Designing a minibinder against a bacterial peptidase domain

The target was a peptidase S24/S26A/S26B/S26C domain-containing protein from a Gammaproteobacteria bacterium.

Target sequence: MSDTDIKAQIEAELAQGSCAASELIALQVIGDSMEPEFKHGAIVVIDQDAVIRDRVYVLVMIEGGLALRQLLIEDERYIIQPLNDAYMHERQEVPQSALKGVIVQQTPPKGRRKDRIIYTYES

Starting binder, 63 residues: MKNDFPILIMTGKNVYFYQNGKQYSAKYEDKYVDLYGLDFKDIDKDTFLEMLEILLDVIKERQ

This is the structural model for those sequences.
């Protein structure tokens, strides 16, 4: 199966996520673009039904595939950015349809269940 | 970030795992994943099992 077929299948599964049912995604972090909050090897849980709001951490489809970013909402514009300052050139506007869900939990690299961080995003 | 990171999706009665340009699928019933049809030749079984356990724990906590 080609990389193009895999990307299409992932997007179809993410789009199939029922409006009536919560779909959960686990993803292992690759790279350091979201340091210091998310380190390489961490496992994040993404909830497709979680509330989309300013400054949440999101799974997003961009050119080149899926990425993890912080979401900023400015006047109905969706702007994504890495947390690592070295990657701020990757800050970009995206359509709402590119947002595939919100990170609700992480387990740090080599972490145990007790080391997990739960994201409620309450201000 | 590249599309080669491990990703596991649980939807309905299906579990999909994507790694290294490969997709694998299994069935999820009654809190168990049926591993019988999975072929781990080209994927990291330890990563799959760790990610699956984390998701199953979240599902259990939400019940």
């Amino acid at each position: 199966m080609s990389d193009t077929d895999i990307k299409a299948q992932i997007e179809a599964e993410l789009a199939q996520g029922s409006c009536a049912a919560s779909e959960l995604i686990a993803l292992q972090v690759i790279g350091d673009s979201m340091e210091p909050e998310f380190k390489h090897g961490a496992i994040v849980v993404i909830d497709q039904d979680a509330v989309i709001r300013d400054r949440v951490y999101v799974l997003v489809m961009i050119e080149g595939g899926l990425a993890l970013r912080q979401l900023l909402i400015e006047d109905e514009r969706y702007i994504i950015q890495p947390l690592n300052d070295a990657y701020m050139h990757e800050r970009q506007e995206v359509p709402q349809s590119a947002l595939k869900g919100v990170i609700v939990q992480q387990t740090p690299p080599k972490g145990r269940r007790k080391d997990r961080i739960i994201y409620t995003y309450e201000s | 970030m590249k599309n080669d990171f491990p990703i596991l999706i649980m939807t309905g009665k299906n579990v999909y795992f994507y790694q290294n340009g490969k997709q694998y699928s299994a069935k999820y019933e009654d809190k168990y994943v049926d591993l019988y049809g999975l072929d781990f030749k080209d994927i990291d079984k330890d990563t799959f099992l760790e990610m699956l356990e984390i998701l199953l724990d979240v599902i259990k906590e939400r019940q």

The site centred on the target strand from Leu24 to Val29, flanked by a helix bearing Ile10 and Glu13, a greasy patch around Ile43 and Val45, and the charged Arg113 and Arg116. The binder paired its first strand with that target strand and laid its second helix alongside.

All structures and binding changes here were computed by a structure prediction model, not measured. Each mutant was compared with the best design so far, the reference.

The first mutant changed Phe5 to Tyr, Met10 to Glu, Gly21 to Phe and Thr47 to Ser. Phe5 had rested on target Leu27, Ile30 and Leu66, and Met10 had backbone-bonded to target Leu24; the others made only glancing contact. With these changes, the predicted hold loosened greatly. The binder shifted, Tyr5 missed Ile30, Glu10 lost the backbone bond, and binder Tyr16 and Tyr18 left the target helix. Charge beside greasy Leu24 may have contributed.

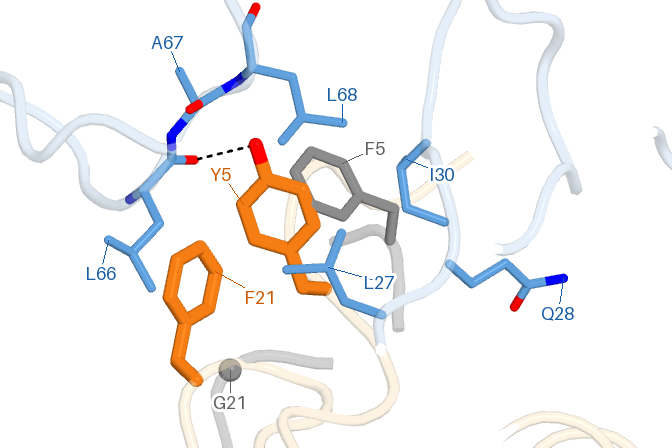
Phe5 to Tyr and Gly21 to Phe, with old side chains gray, new ones orange and target residues including Leu27, Ile30 and Leu66 blue. Each close-up shows one of several predicted models, with close polar atoms joined by dashes; the description keeps to bonds found in a majority of the models.

Next came Phe5 to Ile with Ile7 to Ala, whose original side chain lay against target Ile25 and Leu27. Relative to the reference, the pair weakened the predicted association. Ile5 kept only target Ile30, Ala7 hardly reached anything, and binder Pro6 lost its backbone bond to target Gln28. Smaller side chains probably left the surface underfilled.

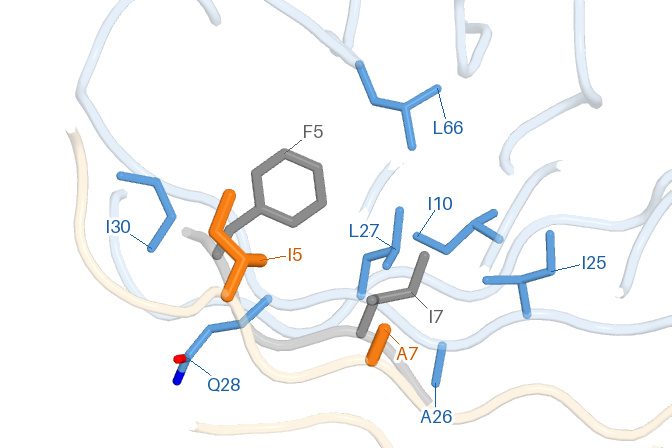
Phe5 to Ile and Ile7 to Ala, near target Ile25, Leu27 and Ile30.

The third mutant combined Phe5 to Leu with Glu61 to Asp. Glu61 had formed salt bridges with target Arg113 and Arg116. The model expected binding to fall. Asp61 held only Arg116, Leu5 touched only target Ile30, and the Pro6 bond disappeared again. Both replacements seemed short of reach.

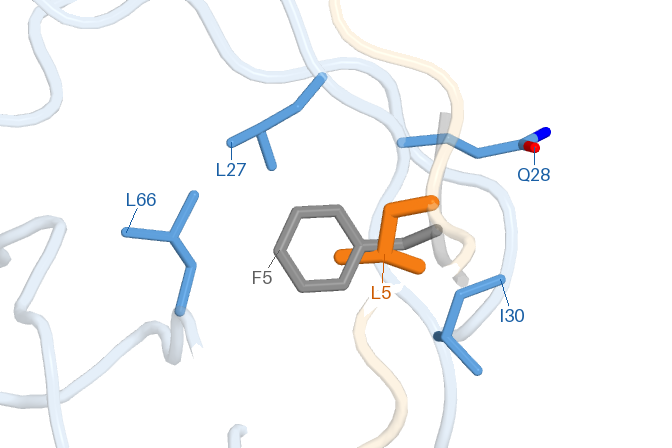
Phe5 to Leu, near target Leu27, Ile30 and Leu66.

Phe5 to Met and Met10 to Leu revisited the residues facing target Leu27, Ile30 and Leu66, and target Leu24, respectively. Adding them was predicted to make binding tighter, and this mutant became the reference. Met5 kept the ring's partners and added target Leu68, while Leu10 preserved the backbone bond. A flexible, unbranched chain plausibly fitted further into the patch, though either change could have helped.

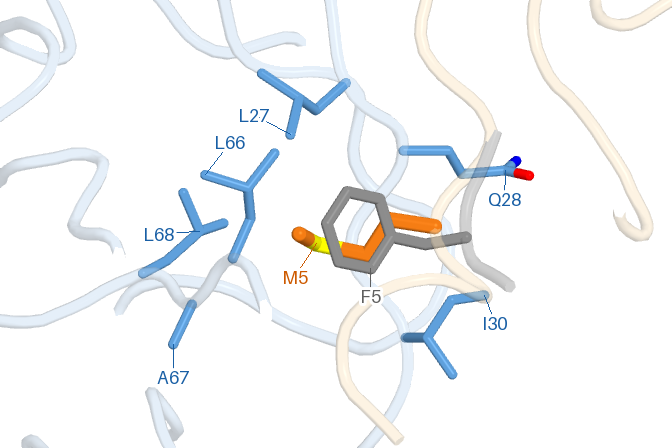
Phe5 to Met, near target Leu27, Ile30, Leu66 and Leu68.

Lys2 to Tyr and Tyr16 to Lys replaced residues that only brushed target Gly64 and Glu13, respectively. With both present, the modelled grip slackened sharply. No reliable pose emerged, which such light contacts did not explain.

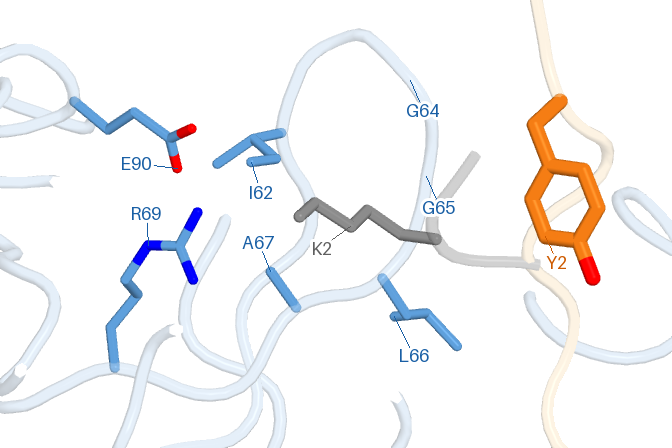
Lys2 to Tyr on the earlier pose, near target Gly64 and Gly65.

Glu50 to Trp came with Asp57 to Asn. Glu50 had grazed target Ile43, Thr107 and Gly111, and Asp57 had paired with target Arg113. Together they greatly weakened the computed association, leaving the binder's placement uncertain. Asparagine lacked the charge for a salt bridge, and tryptophan may have been too bulky.

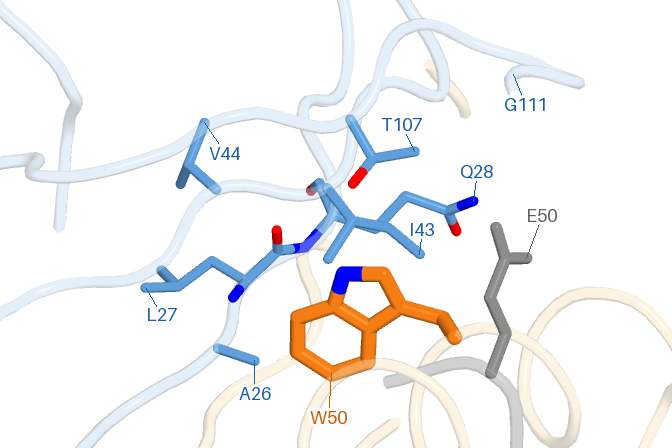
Glu50 to Trp on the earlier pose, near target Ile43, Thr107 and Gly111.

The next pair was Lys22 to Asp and Ile59 to Val. Lys22 had skimmed target Ile6, and Ile59 had leaned on target Leu24. The model expected binding to drop steeply and could not place the binder confidently. Thinner cover over Leu24, or a new negative charge near the target's acidic helix, might have been responsible.

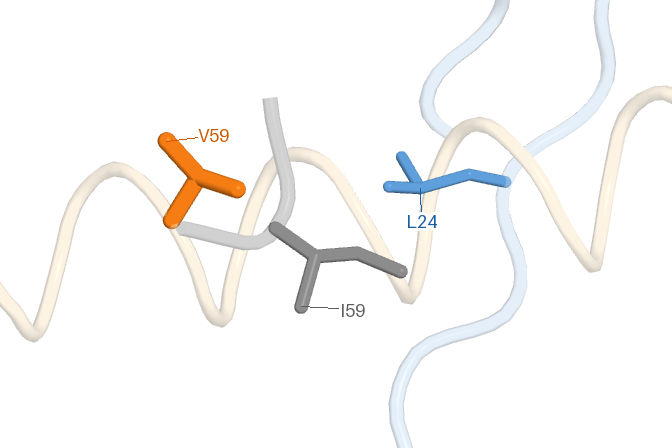
Ile59 to Val on the earlier pose, beside target Leu24.

Lys2 to Val and Gln23 to Tyr altered residues at the fringe, the first near target Gly64 and the second near target Ile6 and Gln9. Adding them made predicted binding far weaker, with no dependable pose. The old contacts offered little explanation.

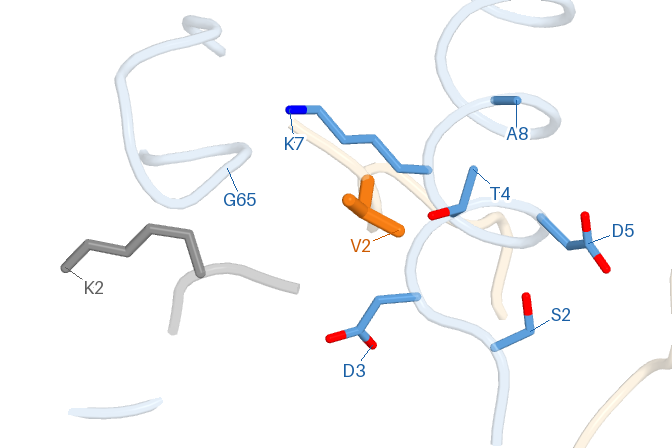
Lys2 to Val on the earlier pose, with target Asp3, Thr4 and Gly65.

Another mutant changed Lys22 to Ile, Gln23 to Asn, Ile54 to His and Val58 to Tyr. The first two had lightly touched the target helix; Ile54 had sat on target Ile43, and Val58 on target Leu24 and Val45. The predicted hold loosened drastically, and no convincing complex formed. Larger, more polar rings probably suited this greasy patch poorly.

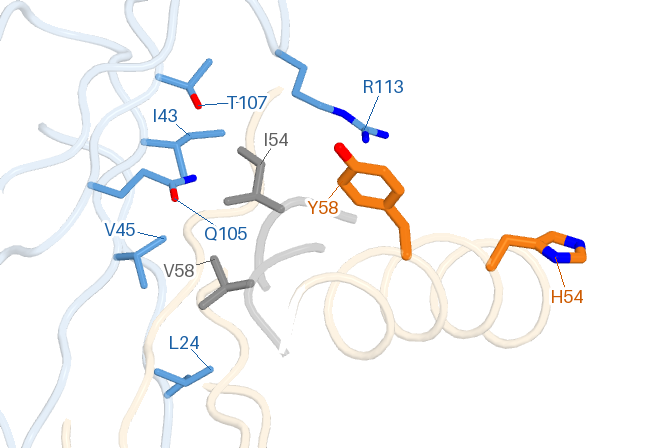
Ile54 to His and Val58 to Tyr on the earlier pose, near target Leu24, Ile43 and Val45.

Tyr16 to His was paired with Leu55 to Val. Tyr16 had grazed target Glu13, while Leu55 had covered target Leu24, Ile25, Ala26 and Val45. The computed association was essentially unaltered, and the reference stayed. Val55 kept only Leu24 and Ala26, but His16 settled against Glu13, so a loss and a gain may have cancelled.

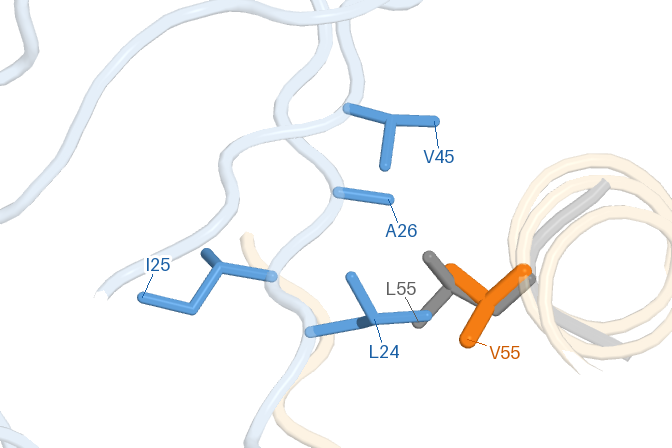
Leu55 to Val, near target Leu24, Ile25, Ala26 and Val45.

Met5 to Phe and Leu8 to Ile followed. Met5 had spanned target Leu27, Ile30, Leu66 and Leu68, and Leu8 had backbone-bonded to target Ala26. The model expected binding to decline. Ile8 kept that bond, but the pose moved, Phe5 retained only Ile30, and binder Leu55 lost target Ile25 and Val45. The rigid ring or the branched strand residue could have upset the fit.

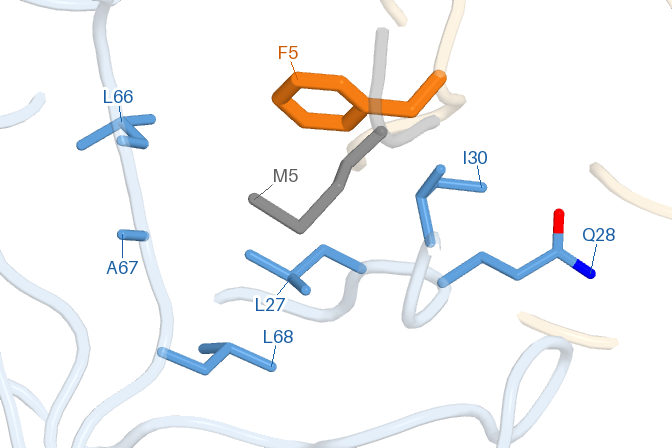
Met5 to Phe, near target Leu27, Ile30, Leu66 and Leu68.

Asp57 to His and Val58 to Phe replaced the partner of target Arg113 and the residue lying on target Leu24 and Val45. Adding them was predicted to make binding much weaker, and the pose was unresolved. As before, removing this acid or crowding position 58 with a ring was a plausible cause.

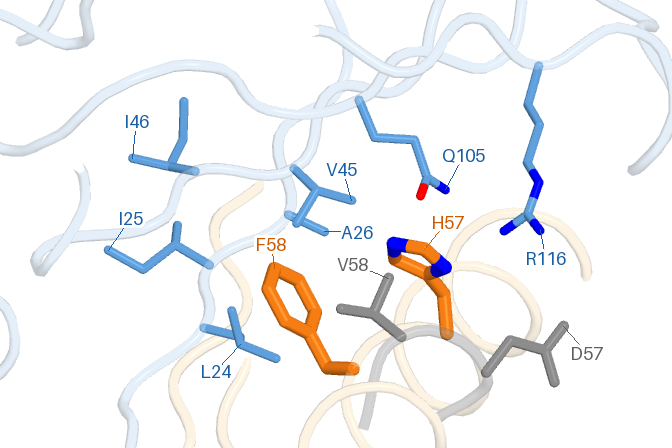
Asp57 to His and Val58 to Phe on the earlier pose, near target Leu24, Val45 and Arg116.

Then came Leu8 to Ile, Leu10 to Pro, Tyr18 to His and Leu55 to Ala. Leu8 and Leu10 had bonded to the target strand's backbone, Tyr18 had engaged target Ile6, Gln9 and Ile10, and Leu55 had covered the patch around target Ala26. The modelled hold loosened severely, without a trustworthy pose. Proline has no backbone NH and likely disrupted strand pairing, while alanine offered little to bury.

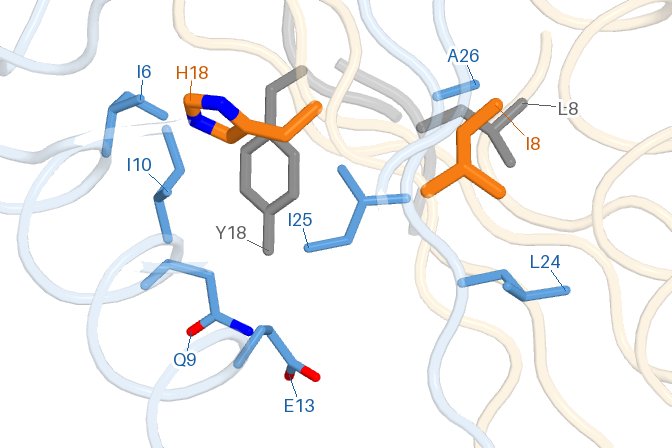
Tyr18 to His and Leu8 to Ile on the earlier pose, near target Gln9, Ile10 and Ala26.

Thr11 to Lys came with Lys31 to Val. Thr11 had rested against target Glu23, and Lys31 had no lasting target contact. The pair strengthened the predicted association and became the reference. Lys11 still touched Glu23 and formed a salt bridge with target Glu13, while binder Ile7 gained target Ile25. Val31 stayed off the target, so a long, positive side chain meeting acids was the likelier explanation.

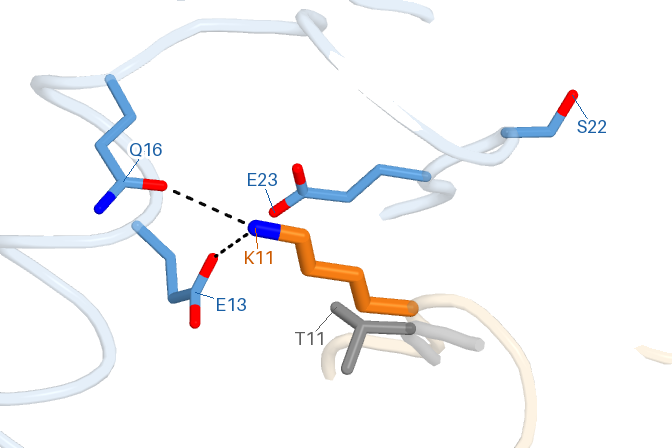
Thr11 to Lys, near target Glu13 and Glu23.

The following mutant changed Asn14 to Asp, Gln23 to Lys, Asp34 to Lys and Thr47 to Leu. Gln23 had bonded to the backbone of target Thr4 and touched target Ile6, Thr47 had grazed target Gln28, and the others had no steady partners. The model expected binding to rise, making this the new reference. Lys23 formed a salt bridge with target Glu13 and Leu47 lay against Gln28, although binder Ile7 lost target Ile25. Either new contact could have contributed; Asp14 and Lys34 made none.

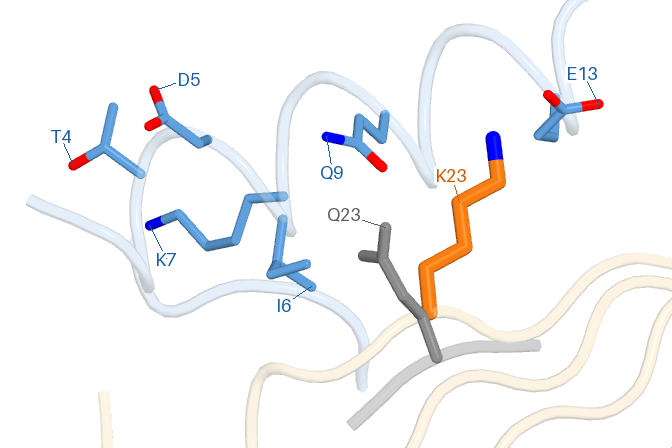
Gln23 to Lys, near target Thr4, Ile6 and Glu13.

Met5 to Ile, Lys11 to Thr, Leu35 to Val and Leu47 to Thr were tried together. Met5 by now also touched target Gln28 and Ala67, Lys11 held target Glu13, Leu47 met Gln28, and Leu35 had no steady partner. Adding these changes made predicted binding far weaker. Ile5 reached only target Leu27 and Ile30, Thr11 lost the salt bridge, and Thr47 scarcely met Gln28. The losses probably compounded.

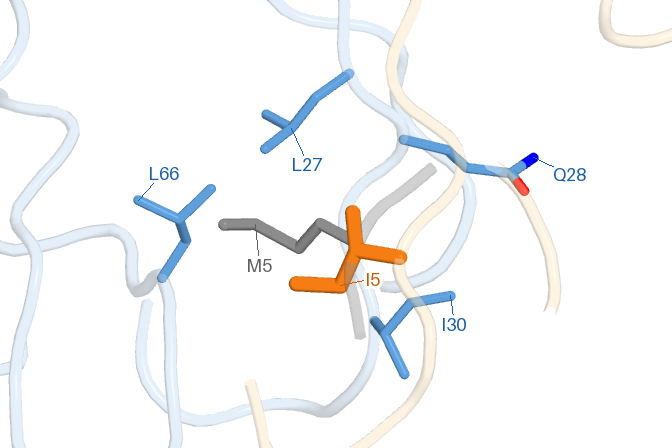
Met5 to Ile, near target Leu27, Ile30 and Leu66.

Met51 to Lys and Ile59 to Val changed residues lying on target Ala26, Leu27 and Ile43, and on target Leu24, respectively. With both present, the predicted grip loosened greatly. Lys51 kept the same neighbours but put a charge among nonpolar residues, probably at a cost. Val59 hardly reached Leu24, and binder Met5 lost target Ala67 and Leu68.

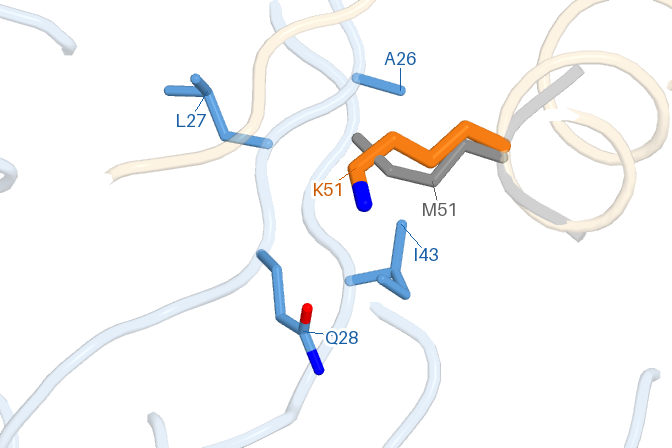
Met51 to Lys, near target Ala26, Leu27 and Ile43.

Met5 to Phe, Ile7 to Lys, Ile59 to Val and Glu61 to Phe came next. Met5 had reached target Leu68, Ile7 had touched target Ile10 and Leu27, Ile59 had met target Leu24, and Glu61 had bridged target Arg113 and Arg116. The changes weakened the computed association. Phe5 missed Gln28 and Leu68 on the target, Lys7 lost Ile10, Val59 only grazed Leu24, and Phe61 found no steady partner. New contacts elsewhere, including binder Tyr28 on target Leu14, apparently did not compensate.

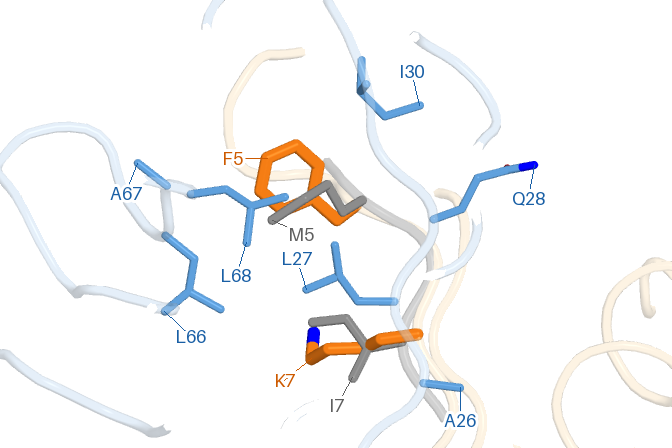
Met5 to Phe and Ile7 to Lys, near target Leu27, Ile30 and Leu68.

Asn3 to Thr and Asp4 to Gln altered the binder's opening loop, where Asn3 had no steady partner and Asp4 brushed target Ile30. The model expected binding to hold about level, so the reference stayed. Thr3 settled on Ile30 and Gln4 still only skimmed it, suggesting this edge contact added little.

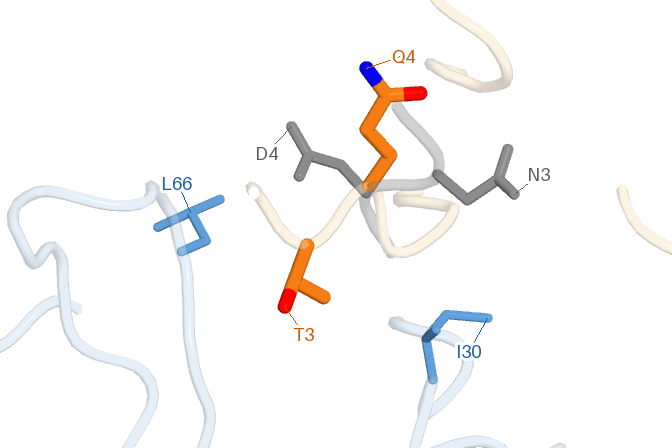
Asn3 to Thr and Asp4 to Gln, near target Ile30 and Leu66.

The best design overall carried Phe5 to Met, Met10 to Leu, Thr11 to Lys, Asn14 to Asp, Gln23 to Lys, Lys31 to Val, Asp34 to Lys and Thr47 to Leu. It was predicted to bind far better than the start, with a confidently modelled interface.

Final sequence: MKNDMPILILKGKDVYFYQNGKKYSAKYEDVYVKLYGLDFKDIDKDLFLEMLEILLDVIKERQ

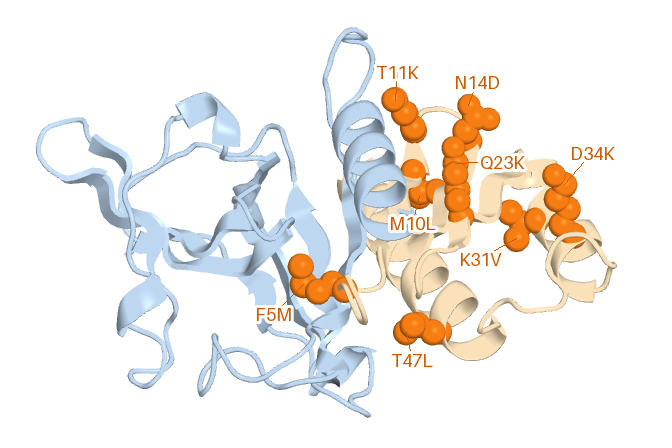
The final complex, with the target pale blue, the binder pale orange and changed side chains as orange spheres.

Changes always came in groups, so each position's preference remained an inference. The predictions favored a binder whose backbone at Pro6, Leu8 and Leu10 paired with target Gln28, Ala26 and Leu24, with flexible methionine at position 5 reaching toward target Leu66 and Leu68, and isoleucine at 7. They favored nonpolar side chains at binder positions 47, 51, 54, 55, 58 and 59 over the target strand and its Ile43 and Val45 patch. Around the rim they favored complementary charges: lysines at 11 and 23 for target Glu13, and Asp57 and Glu61 for target Arg113 and Arg116. They argued against proline at 10, charge at 7 or 51, rings at 58, shortening Ile59 and removing those acids.